# A minibinder for the nonpolar face of a PAS domain

This site on a PAS domain-containing protein from Rhodospirillales posed a mixed chemical problem. Aromatic and aliphatic side chains lay among exposed backbone groups, so a binder had to cover greasy surface while supplying hydrogen-bond partners around it. All structures and binding effects here are computed estimates, untested by experiment.

Target sequence: MPVWTRIEQNKSPMVRMLHAWWMTHRGPSGIPDRRDLDPAALRAVLPNLFISDVEPAPFRIRYRLVGTKAVRTIGFDITGRYLDELLTGQPEVPWLDHYRTVYDSREPLLGSVVVPAKSGGTFAYEFGLFPLTQGGTAVAQIAAVEDYFDFDLTAAQLIAQPPGSRGTGSSGEDR

Starting binder, 69 residues: MTEEEKLVKFIQEEIENFAKTGAPPPGIFVYREFVKKQAKKEFPNLSDEIIEKHAKEEFEKFIRWLKSR

Folding the sequences together gives this model.
């Protein structure tokens, strides 16, 4: 399960960059429009970016743009696939609930994921989910980024904190 | 079980552990590189080539399963 974070806690340059873009490009609806997403301004994020369509009834998420590095890290191109077809675990849709939260709240959802290995190490990454309109007021798409810190296991281990050592150092950056 | 058979079981168990997280398709190949690093620690007498071979084979099976859904 993700450990949800505030932006002050995220170390990922990509998560921080997309968050800054999101906060400064909110339109009249309170959230940015997909048409205002400028590839040149977000060049560092694009290879790791996901953009998905939201289908509201029934609620489904369909990938429409998957960055080239994201394709390599996944191992195949998921463009055109539904999120619920690609979930690997139980129960049926834990990550779909996170997308639904973003859809309903119209606010970004940020966090980190820690996967404790059976071998005793940990695998960890940071992520952000960001709602977008597309020519209207409804959340039509969700942009996502996942940062594996170029797969430096030492960096990934530092992000994945041991249980019980959570978060005291970030409180001084409250805004 | 031979050391190589133990390695294959180790990799399969880590793939199952990853799959149980219920995460969307996170970096599967990034996780493969993590599992290879762990395998080098757990099987110091097996060559890097043997570890790479089996990690590739087992993760390709997982990806084929995921693609077929």
């Amino acid at each position: 399960m993700p450990v949800w974070t505030r932006i002050e806690q995220n170390k990922s340059p990509m998560v921080r960059m997309l968050h800054a873009w999101w906060m400064t490009h909110r339109g009249p609806s309170g959230i940015p429009d997909r048409r205002d997403l400028d590839p040149a301004a977000l060049r560092a994020v694009l290879p790791n970016l996901f953009i998905s369509d939201v289908e509201p009834a029934p609620f489904r998420i369909r990938y429409r743009l998957v960055g080239t590095k994201a394709v390599r890290t996944i191992g195949f191109d998921i463009t055109g696939r539904y999120l619920d077809e690609l979930l690997t675990g139980q129960p049926e849709v834990p990550w779909l609930d996170h997308y639904r939260t973003v859809y309903d709240s119209r606010e970004p959802l940020l966090g980190s994921v820690v996967v404790p290995a059976k071998s005793g190490g940990t695998f960890a990454y940071e992520f952000g989910l960001f709602p977008l309109t597309q020519g209207g007021t409804a959340v039509a798409q969700i942009a996502a980024v996942e940062d594996y810190f170029d797969f430096d296991l030492t960096a990934a281990q530092l992000i994945a904190q041991p249980p019980g050592s959570r978060g005291t150092g970030s409180s001084g950056e409250d805004r | 079980m031979t050391e190589e058979e133990k390695l294959v079981k180790f990799i399969q168990e880590e793939i199952e552990n990853f799959a149980k997280t219920g995460a969307p398709p996170p970096g599967i190949f990034v996780y493969r590189e993590f599992v290879k690093k762990q395998a080098k620690k757990e099987f110091p007498n097996l060559s890097d080539e043997i570890i790479e071979k089996h990690a590739k084979e087992e993760f390709e099976k997982f990806i084929r399963w995921l693609k077929s859904r």

The binder had three helices. Helix 1 met the target loop around Lys118, helix 2 lay against target Phe123 and Phe151, and helix 3 covered target Phe76. The loop joining the first two helices ran past target Trp95 and Tyr148. Each candidate carried binder mutations and was compared with the template, the best design up to that point.

## Helix 2 and the loop leading into it

Tyr31→Trp + Phe34→Gln was predicted to bind worse than the starting template. Both original rings touched target Phe123, and binder Phe34 also reached target Ala117, Gly121, Thr122 and Phe151. The candidate could not be placed reliably, but a polar amide probably suited this patch poorly, and the larger indole may have crowded it.

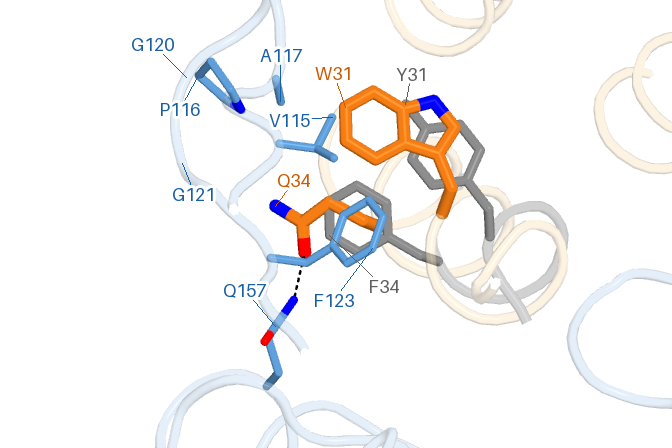
Phe34→Gln and Tyr31→Trp, with old side chains gray and new ones orange, near target Val115, Ala117 and Phe123 in blue. Only one of the repeated predictions is pictured each time, with dashes for its possible hydrogen bonds; the text follows the consensus of the predictions, so the two can differ.

The calculation also disfavored Pro26→Ile + Phe34→Met + Glu42→Ser + Arg69→Ile. No dependable complex emerged. Flexible methionine may have replaced the flat ring poorly, although binder Arg69's hydrogen bond to the target Leu87 backbone was also at stake.

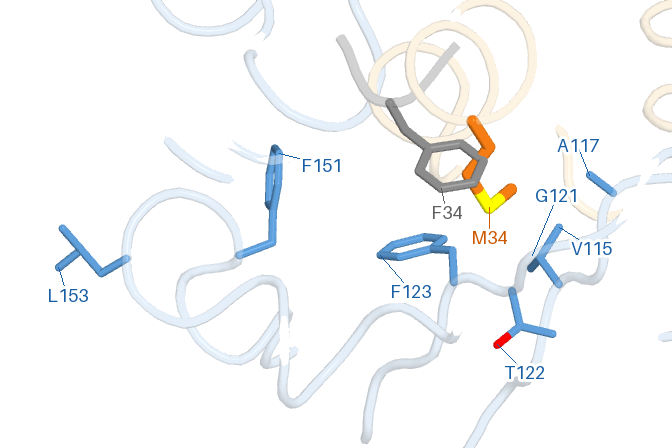
Phe34→Met beside target Ala117, Phe123 and Phe151.

Gly27→Pro was predicted to bind far better and became the template. Glycine had offered a backbone hydrogen bond to target Tyr148, whereas proline nestled against target Phe123, Tyr125 and Tyr148. Binder Ile63 lost its contact with target Phe76. Proline adds nonpolar surface while restricting the backbone, so it plausibly both filled this aromatic corner and steadied the loop.

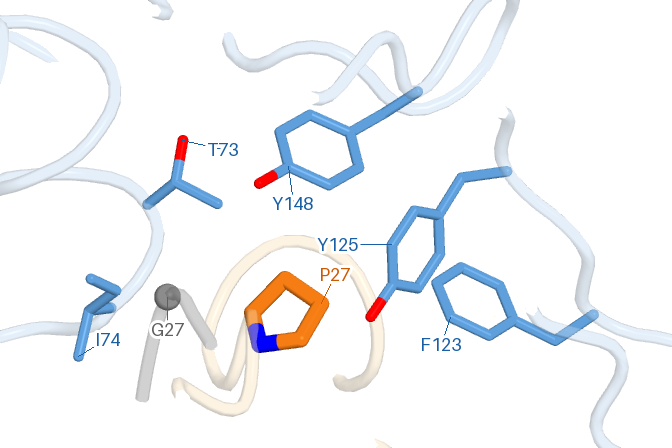
Gly27→Pro among target Phe123, Tyr125 and Tyr148.

## Helix 3 and the central contacts

Glu13→Asp + Gln38→Ala + Trp65→Phe + Lys67→Arg was disfavored by the calculation. Binder position 38 lost its hydrogen bond to target Ser119, and the smaller ring at 65 no longer rested on target Thr88. Arginine preserved lysine's contact with target Phe76, leaving those losses the likelier causes.

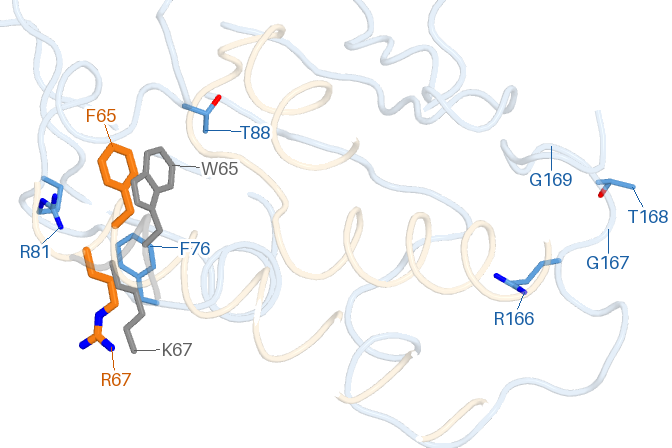
Lys67→Arg and Trp65→Phe near target Phe76, Arg81 and Thr88.

With Ala23→Gly + Pro25→Gln + Leu66→Tyr + Arg69→Gln, predicted binding was far worse, and the binder's placement was uncertain. In the template, Pro25 occupied a pocket of target Phe50, Tyr63, Ile74 and Ile78, while Ala23 touched target Trp95. A more polar, flexible loop probably fitted poorly there, though the other mutations could have contributed.

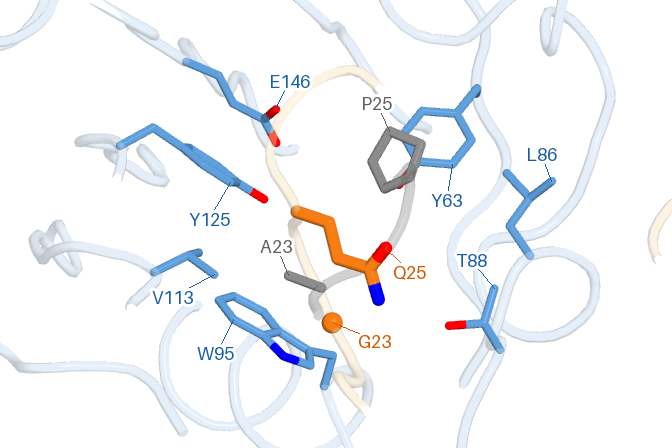
Pro25→Gln and Ala23→Gly, overlaid on the template's pose, near target Tyr63 and Trp95.

Lys20→Thr + Pro24→Ile was predicted to bind worse. Isoleucine met the same target residues as proline, namely Leu83, Leu86, Leu87 and Trp95, and binder position 20 stayed peripheral. Neighboring binder Ala23 exchanged target Trp95 for Tyr125. This may reflect a reshaped loop, but the contacts gave no clear explanation.

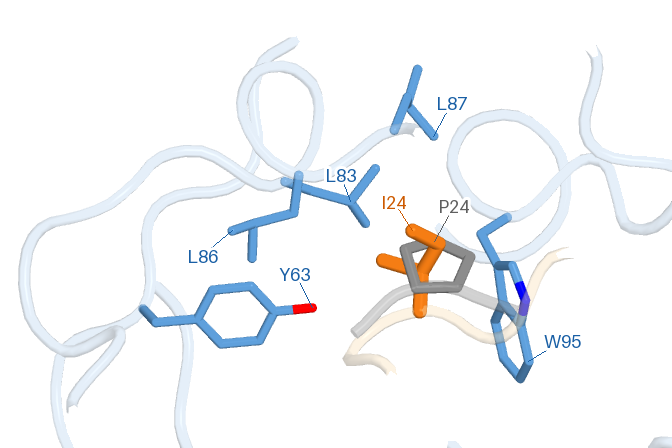
Pro24→Ile against target Leu83, Leu86, Leu87 and Trp95.

The calculation strongly disfavored Phe34→Ile + Leu66→Val. Of the broad target patch under the phenyl ring, isoleucine retained only Phe123, while valine kept target Phe76 but lost Leu86. The binder shifted, and its Pro25 and Pro27 parted from target Tyr63 and Tyr148, respectively. The smaller, beta-branched replacements apparently lacked the necessary reach.

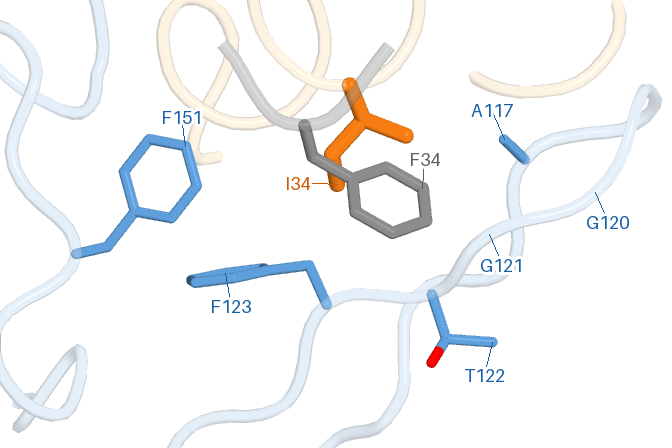
Phe34→Ile near target Ala117, Phe123 and Phe151.

## The polar rim and the start of helix 2

Glu13→Tyr left predicted binding about the same, and the template was kept. Glutamate had only grazed target Lys118, whereas tyrosine lay against it. Extra contact with a flexible side chain at the rim seemed to be worth little.

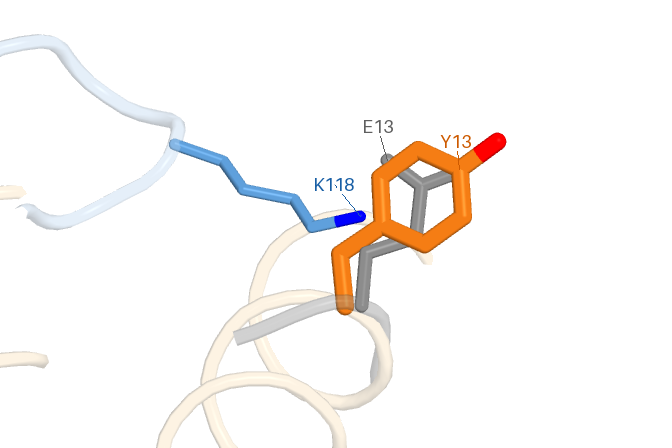
Glu13→Tyr beside target Lys118.

Ile28→Gly + Phe29→His + Leu66→Gln + Lys67→Ser was predicted to bind far worse. Binder positions 28 and 29 kept their backbone hydrogen bonds to target Thr73, but position 66 lost target Leu86, and binder Pro24, Pro25 and Pro27 all gave up some contact. Glycine may have loosened the start of helix 2, while glutamine brought polarity to a hydrophobic patch.

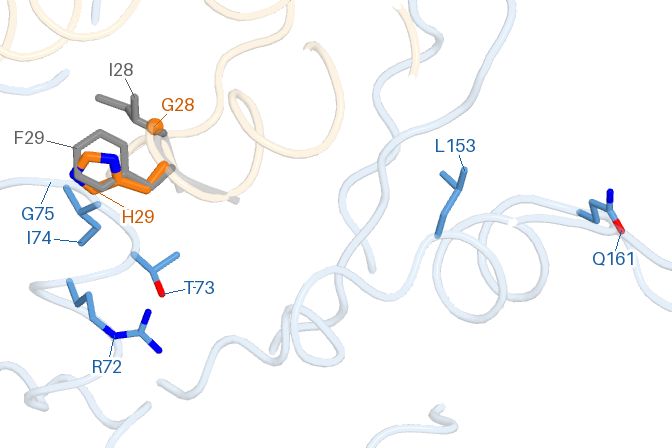
Phe29→His and Ile28→Gly along target Arg72, Thr73, Ile74 and Gly75.

For Glu14→Trp + Lys67→Tyr, predicted binding was again far worse, with no trustworthy arrangement to inspect. Binder Glu14 had hydrogen-bonded to the backbone of target Lys118 and Ser119, and binder Lys67 had leaned on target Phe76. An indole cannot accept hydrogen bonds as a carboxylate does, which offers one plausible cause.

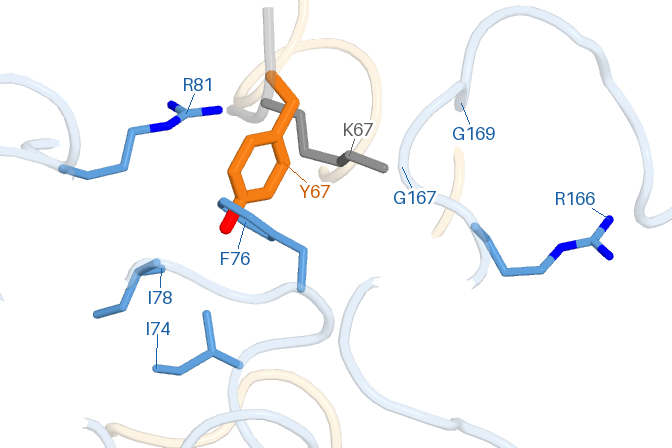
Lys67→Tyr, overlaid on the template's pose, near target Phe76 and Arg81.

Glu33→Gly + Gln38→Lys was strongly disfavored by the calculation. Lysine bonded to the target Gly120 backbone in place of glutamine's bond to target Ser119. The binder moved, separating its loop from target Leu86 and Tyr63. Since binder Glu33 had made little contact, any cost of glycine probably came from destabilizing helix 2.

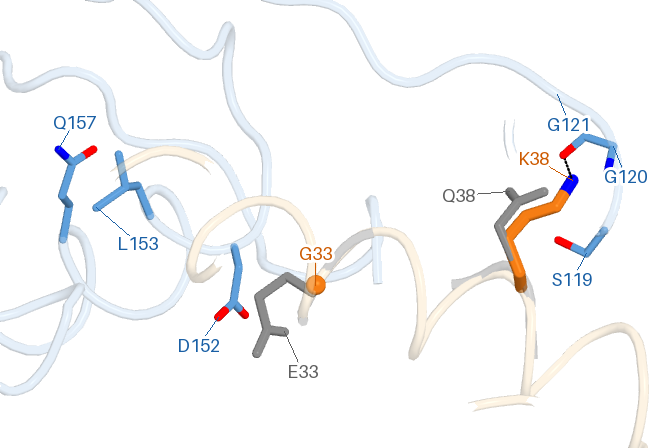
Gln38→Lys and Glu33→Gly near target Ser119, Gly120, Leu153 and Gln157.

## The loop pocket and its borders

The calculation rated Thr21→Tyr + Arg64→His about level with the template, which stayed in place. Tyrosine made fuller contact with target Val115 and reached Pro116, while histidine lost arginine's glancing touch on target Gly169. As at binder position 13, an added ring brought no evident benefit.

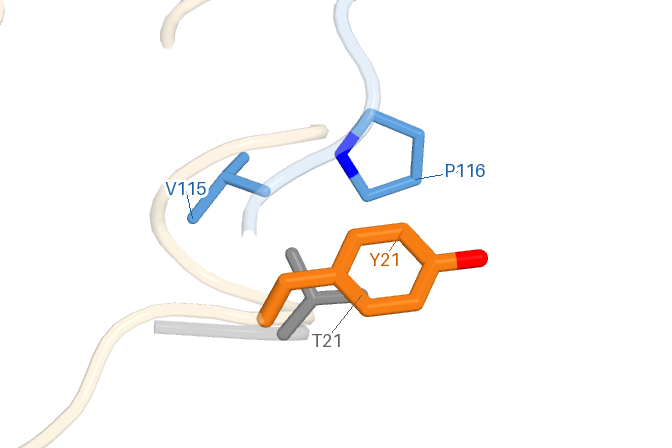
Thr21→Tyr beside target Val115 and Pro116.

Pro24→Glu was predicted to bind far worse and yielded no credible complex. Proline had been surrounded by target Leu83, Leu86, Leu87 and Trp95, whose side chains offer no countercharge. This single mutation tied the loss to binder position 24, most likely through the cost of burying a carboxylate and freeing the backbone.

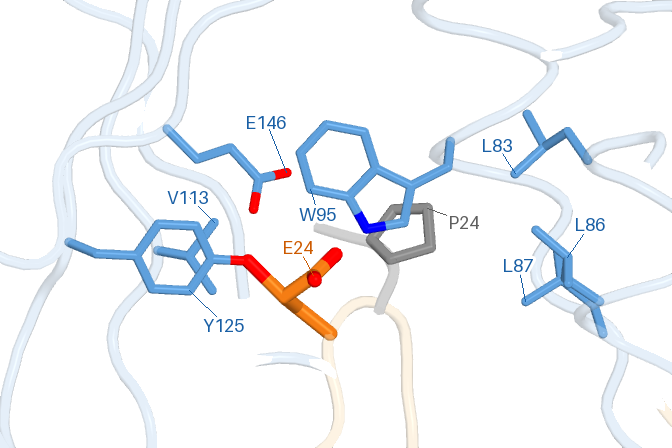
Pro24→Glu among target Leu83, Leu86, Leu87 and Trp95.

The calculation heavily disfavored Glu14→Asp + Ala23→Gly + Leu66→Phe + Arg69→Trp and left its docking unresolved. Aspartate may have been too short to reach the target Lys118 backbone, and glycine removed the methyl that met target Trp95. The new rings might also have crowded target Phe76, Leu86 and Leu87. These effects could not be separated.

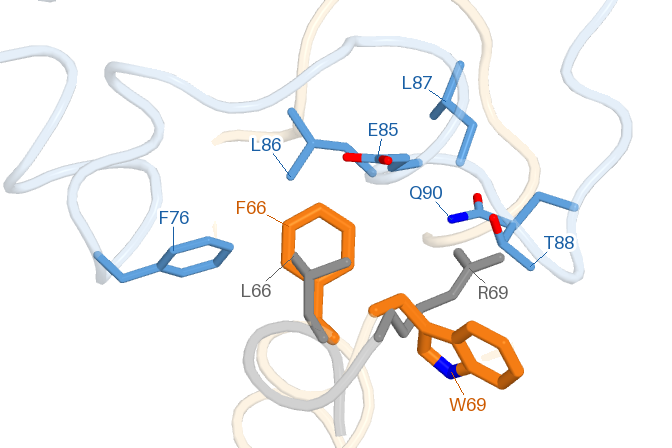
Leu66→Phe and Arg69→Trp near target Phe76, Leu86 and Leu87.

Ala23→Leu + Phe29→Asn + Glu42→Lys + Glu60→Asn was predicted to bind better, and all four mutations entered the template. Binder Asn29 kept the backbone pairing with target Thr73 and added a hydrogen bond to the target Arg72 backbone, a natural role for a short amide. Binder Leu23 touched target Val113 instead of Trp95, while binder positions 42 and 60 made no lasting contact. Elsewhere, binder Glu14 gained a hydrogen bond to target Ser119. Asn29 was a plausible contributor, but was never tested alone.

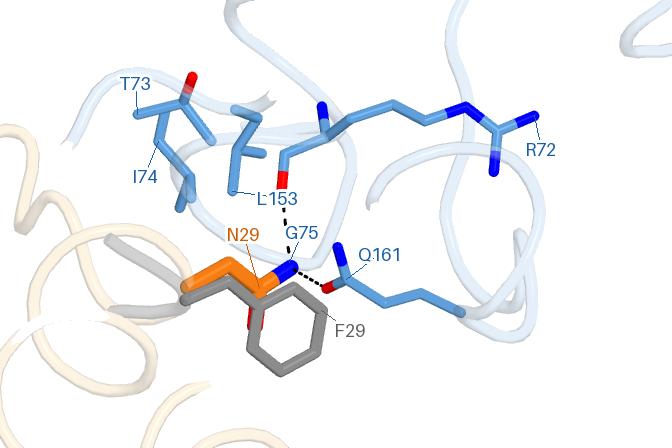
Phe29→Asn beside target Arg72, Thr73 and Gly75.

With Gly22→His + Pro25→Phe, the candidate was predicted to bind far worse. Phenylalanine kept target Phe50 but traded Tyr63, Ile74 and Ile78 for Trp95 and Glu146, and histidine met target Val115. The binder shifted, breaking hydrogen bonds from its Asn17 and Ala19 to target Pro116 and Gly89. The loop seemed unable to accommodate so much bulk in its original position.

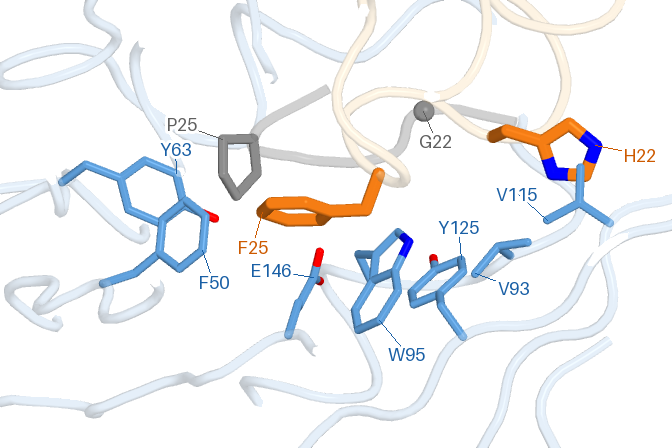
Pro25→Phe and Gly22→His near target Phe50, Trp95 and Val115, with the old binder overlaid on the new pose.

Leu23→Ala + Lys61→Glu was favored by the calculation and became the template. The restored alanine returned from target Val113 to Trp95, and the backbone of binder Thr21 gained a hydrogen bond to that tryptophan. Binder Ala19 and Tyr31 added contacts with target Thr88 and Val115, although binder Glu14 lost its bond to target Ser119. The small methyl may have let the loop settle closer. Binder Glu61 stayed clear of the target, but an indirect effect of the charge reversal remained possible.

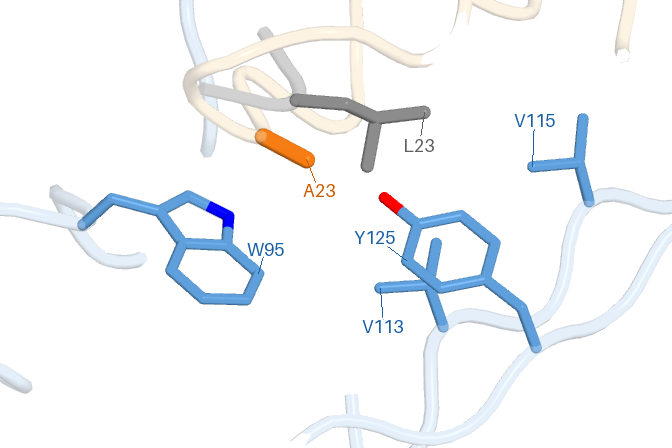
Leu23→Ala near target Trp95 and Val113.

Glu14→Asp + Phe18→Leu + Pro25→Leu + Pro26→Asp was predicted to bind far worse, and no reliable binding geometry was found. Binder Phe18 and Pro26 had only skimmed the target, whereas Glu14 bonded to the target Lys118 backbone and Pro25 filled the pocket by target Tyr63. Shortening the acid and removing two prolines plausibly disturbed both regions.

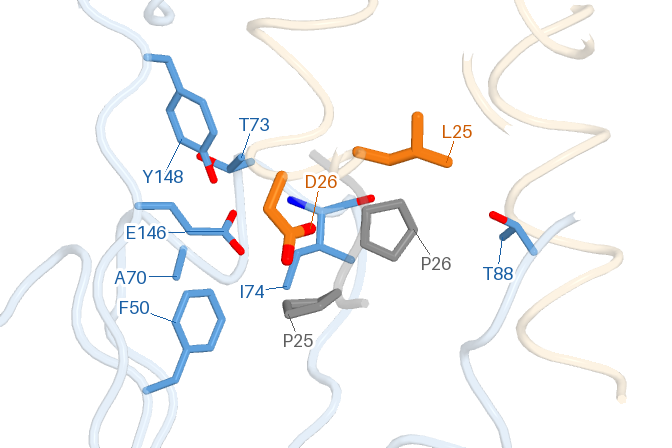
Pro25→Leu and Pro26→Asp, overlaid on the template's pose, near target Phe50, Ile74 and Glu146.

## The whole interface

The best design carried Gly27→Pro + Phe29→Asn + Glu42→Lys + Glu60→Asn + Lys61→Glu and was predicted to bind far better than the start, in a confidently modeled complex.

Final sequence: MTEEEKLVKFIQEEIENFAKTGAPPPPINVYREFVKKQAKKKFPNLSDEIIEKHAKEEFNEFIRWLKSR

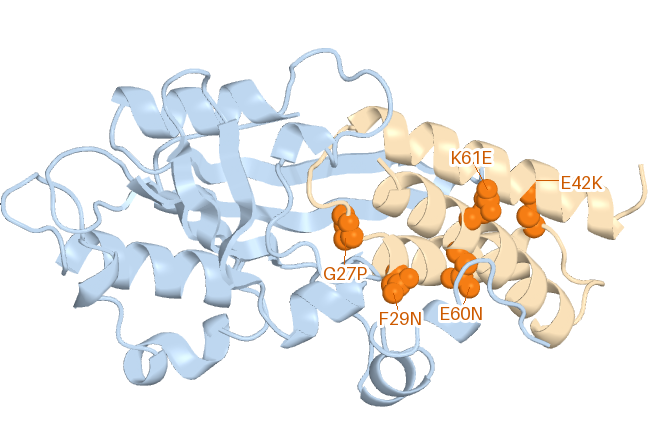
The final complex, with the target pale blue, the binder pale orange and side chains that differ from the start as orange spheres.

The predictions favored a compact, rigid, nonpolar binder loop: Ala23 on target Trp95, Pro24 among the target leucines, Pro25 by target Phe50 and Tyr63, and Pro27 against target Phe123, Tyr125 and Tyr148. Single mutations supported positions 24 and 27 directly, while the other preferences were inferred from combinations.

Around that loop, the favored binder had a broad aromatic ring at 34 and leucine at 66 to cover hydrophobic patches. Its polar side chains reached specific partners: Glu14 the target Lys118 backbone, Asn29 the target Arg72 backbone, and Gln38 target Ser119. The predictions argued against a buried charge at binder position 24, polar or bulky replacements at 25, glycine in helix 2, and changes in size or polarity at 14, 34 and 66. Extra aromatic contact at the rim brought no predicted gain.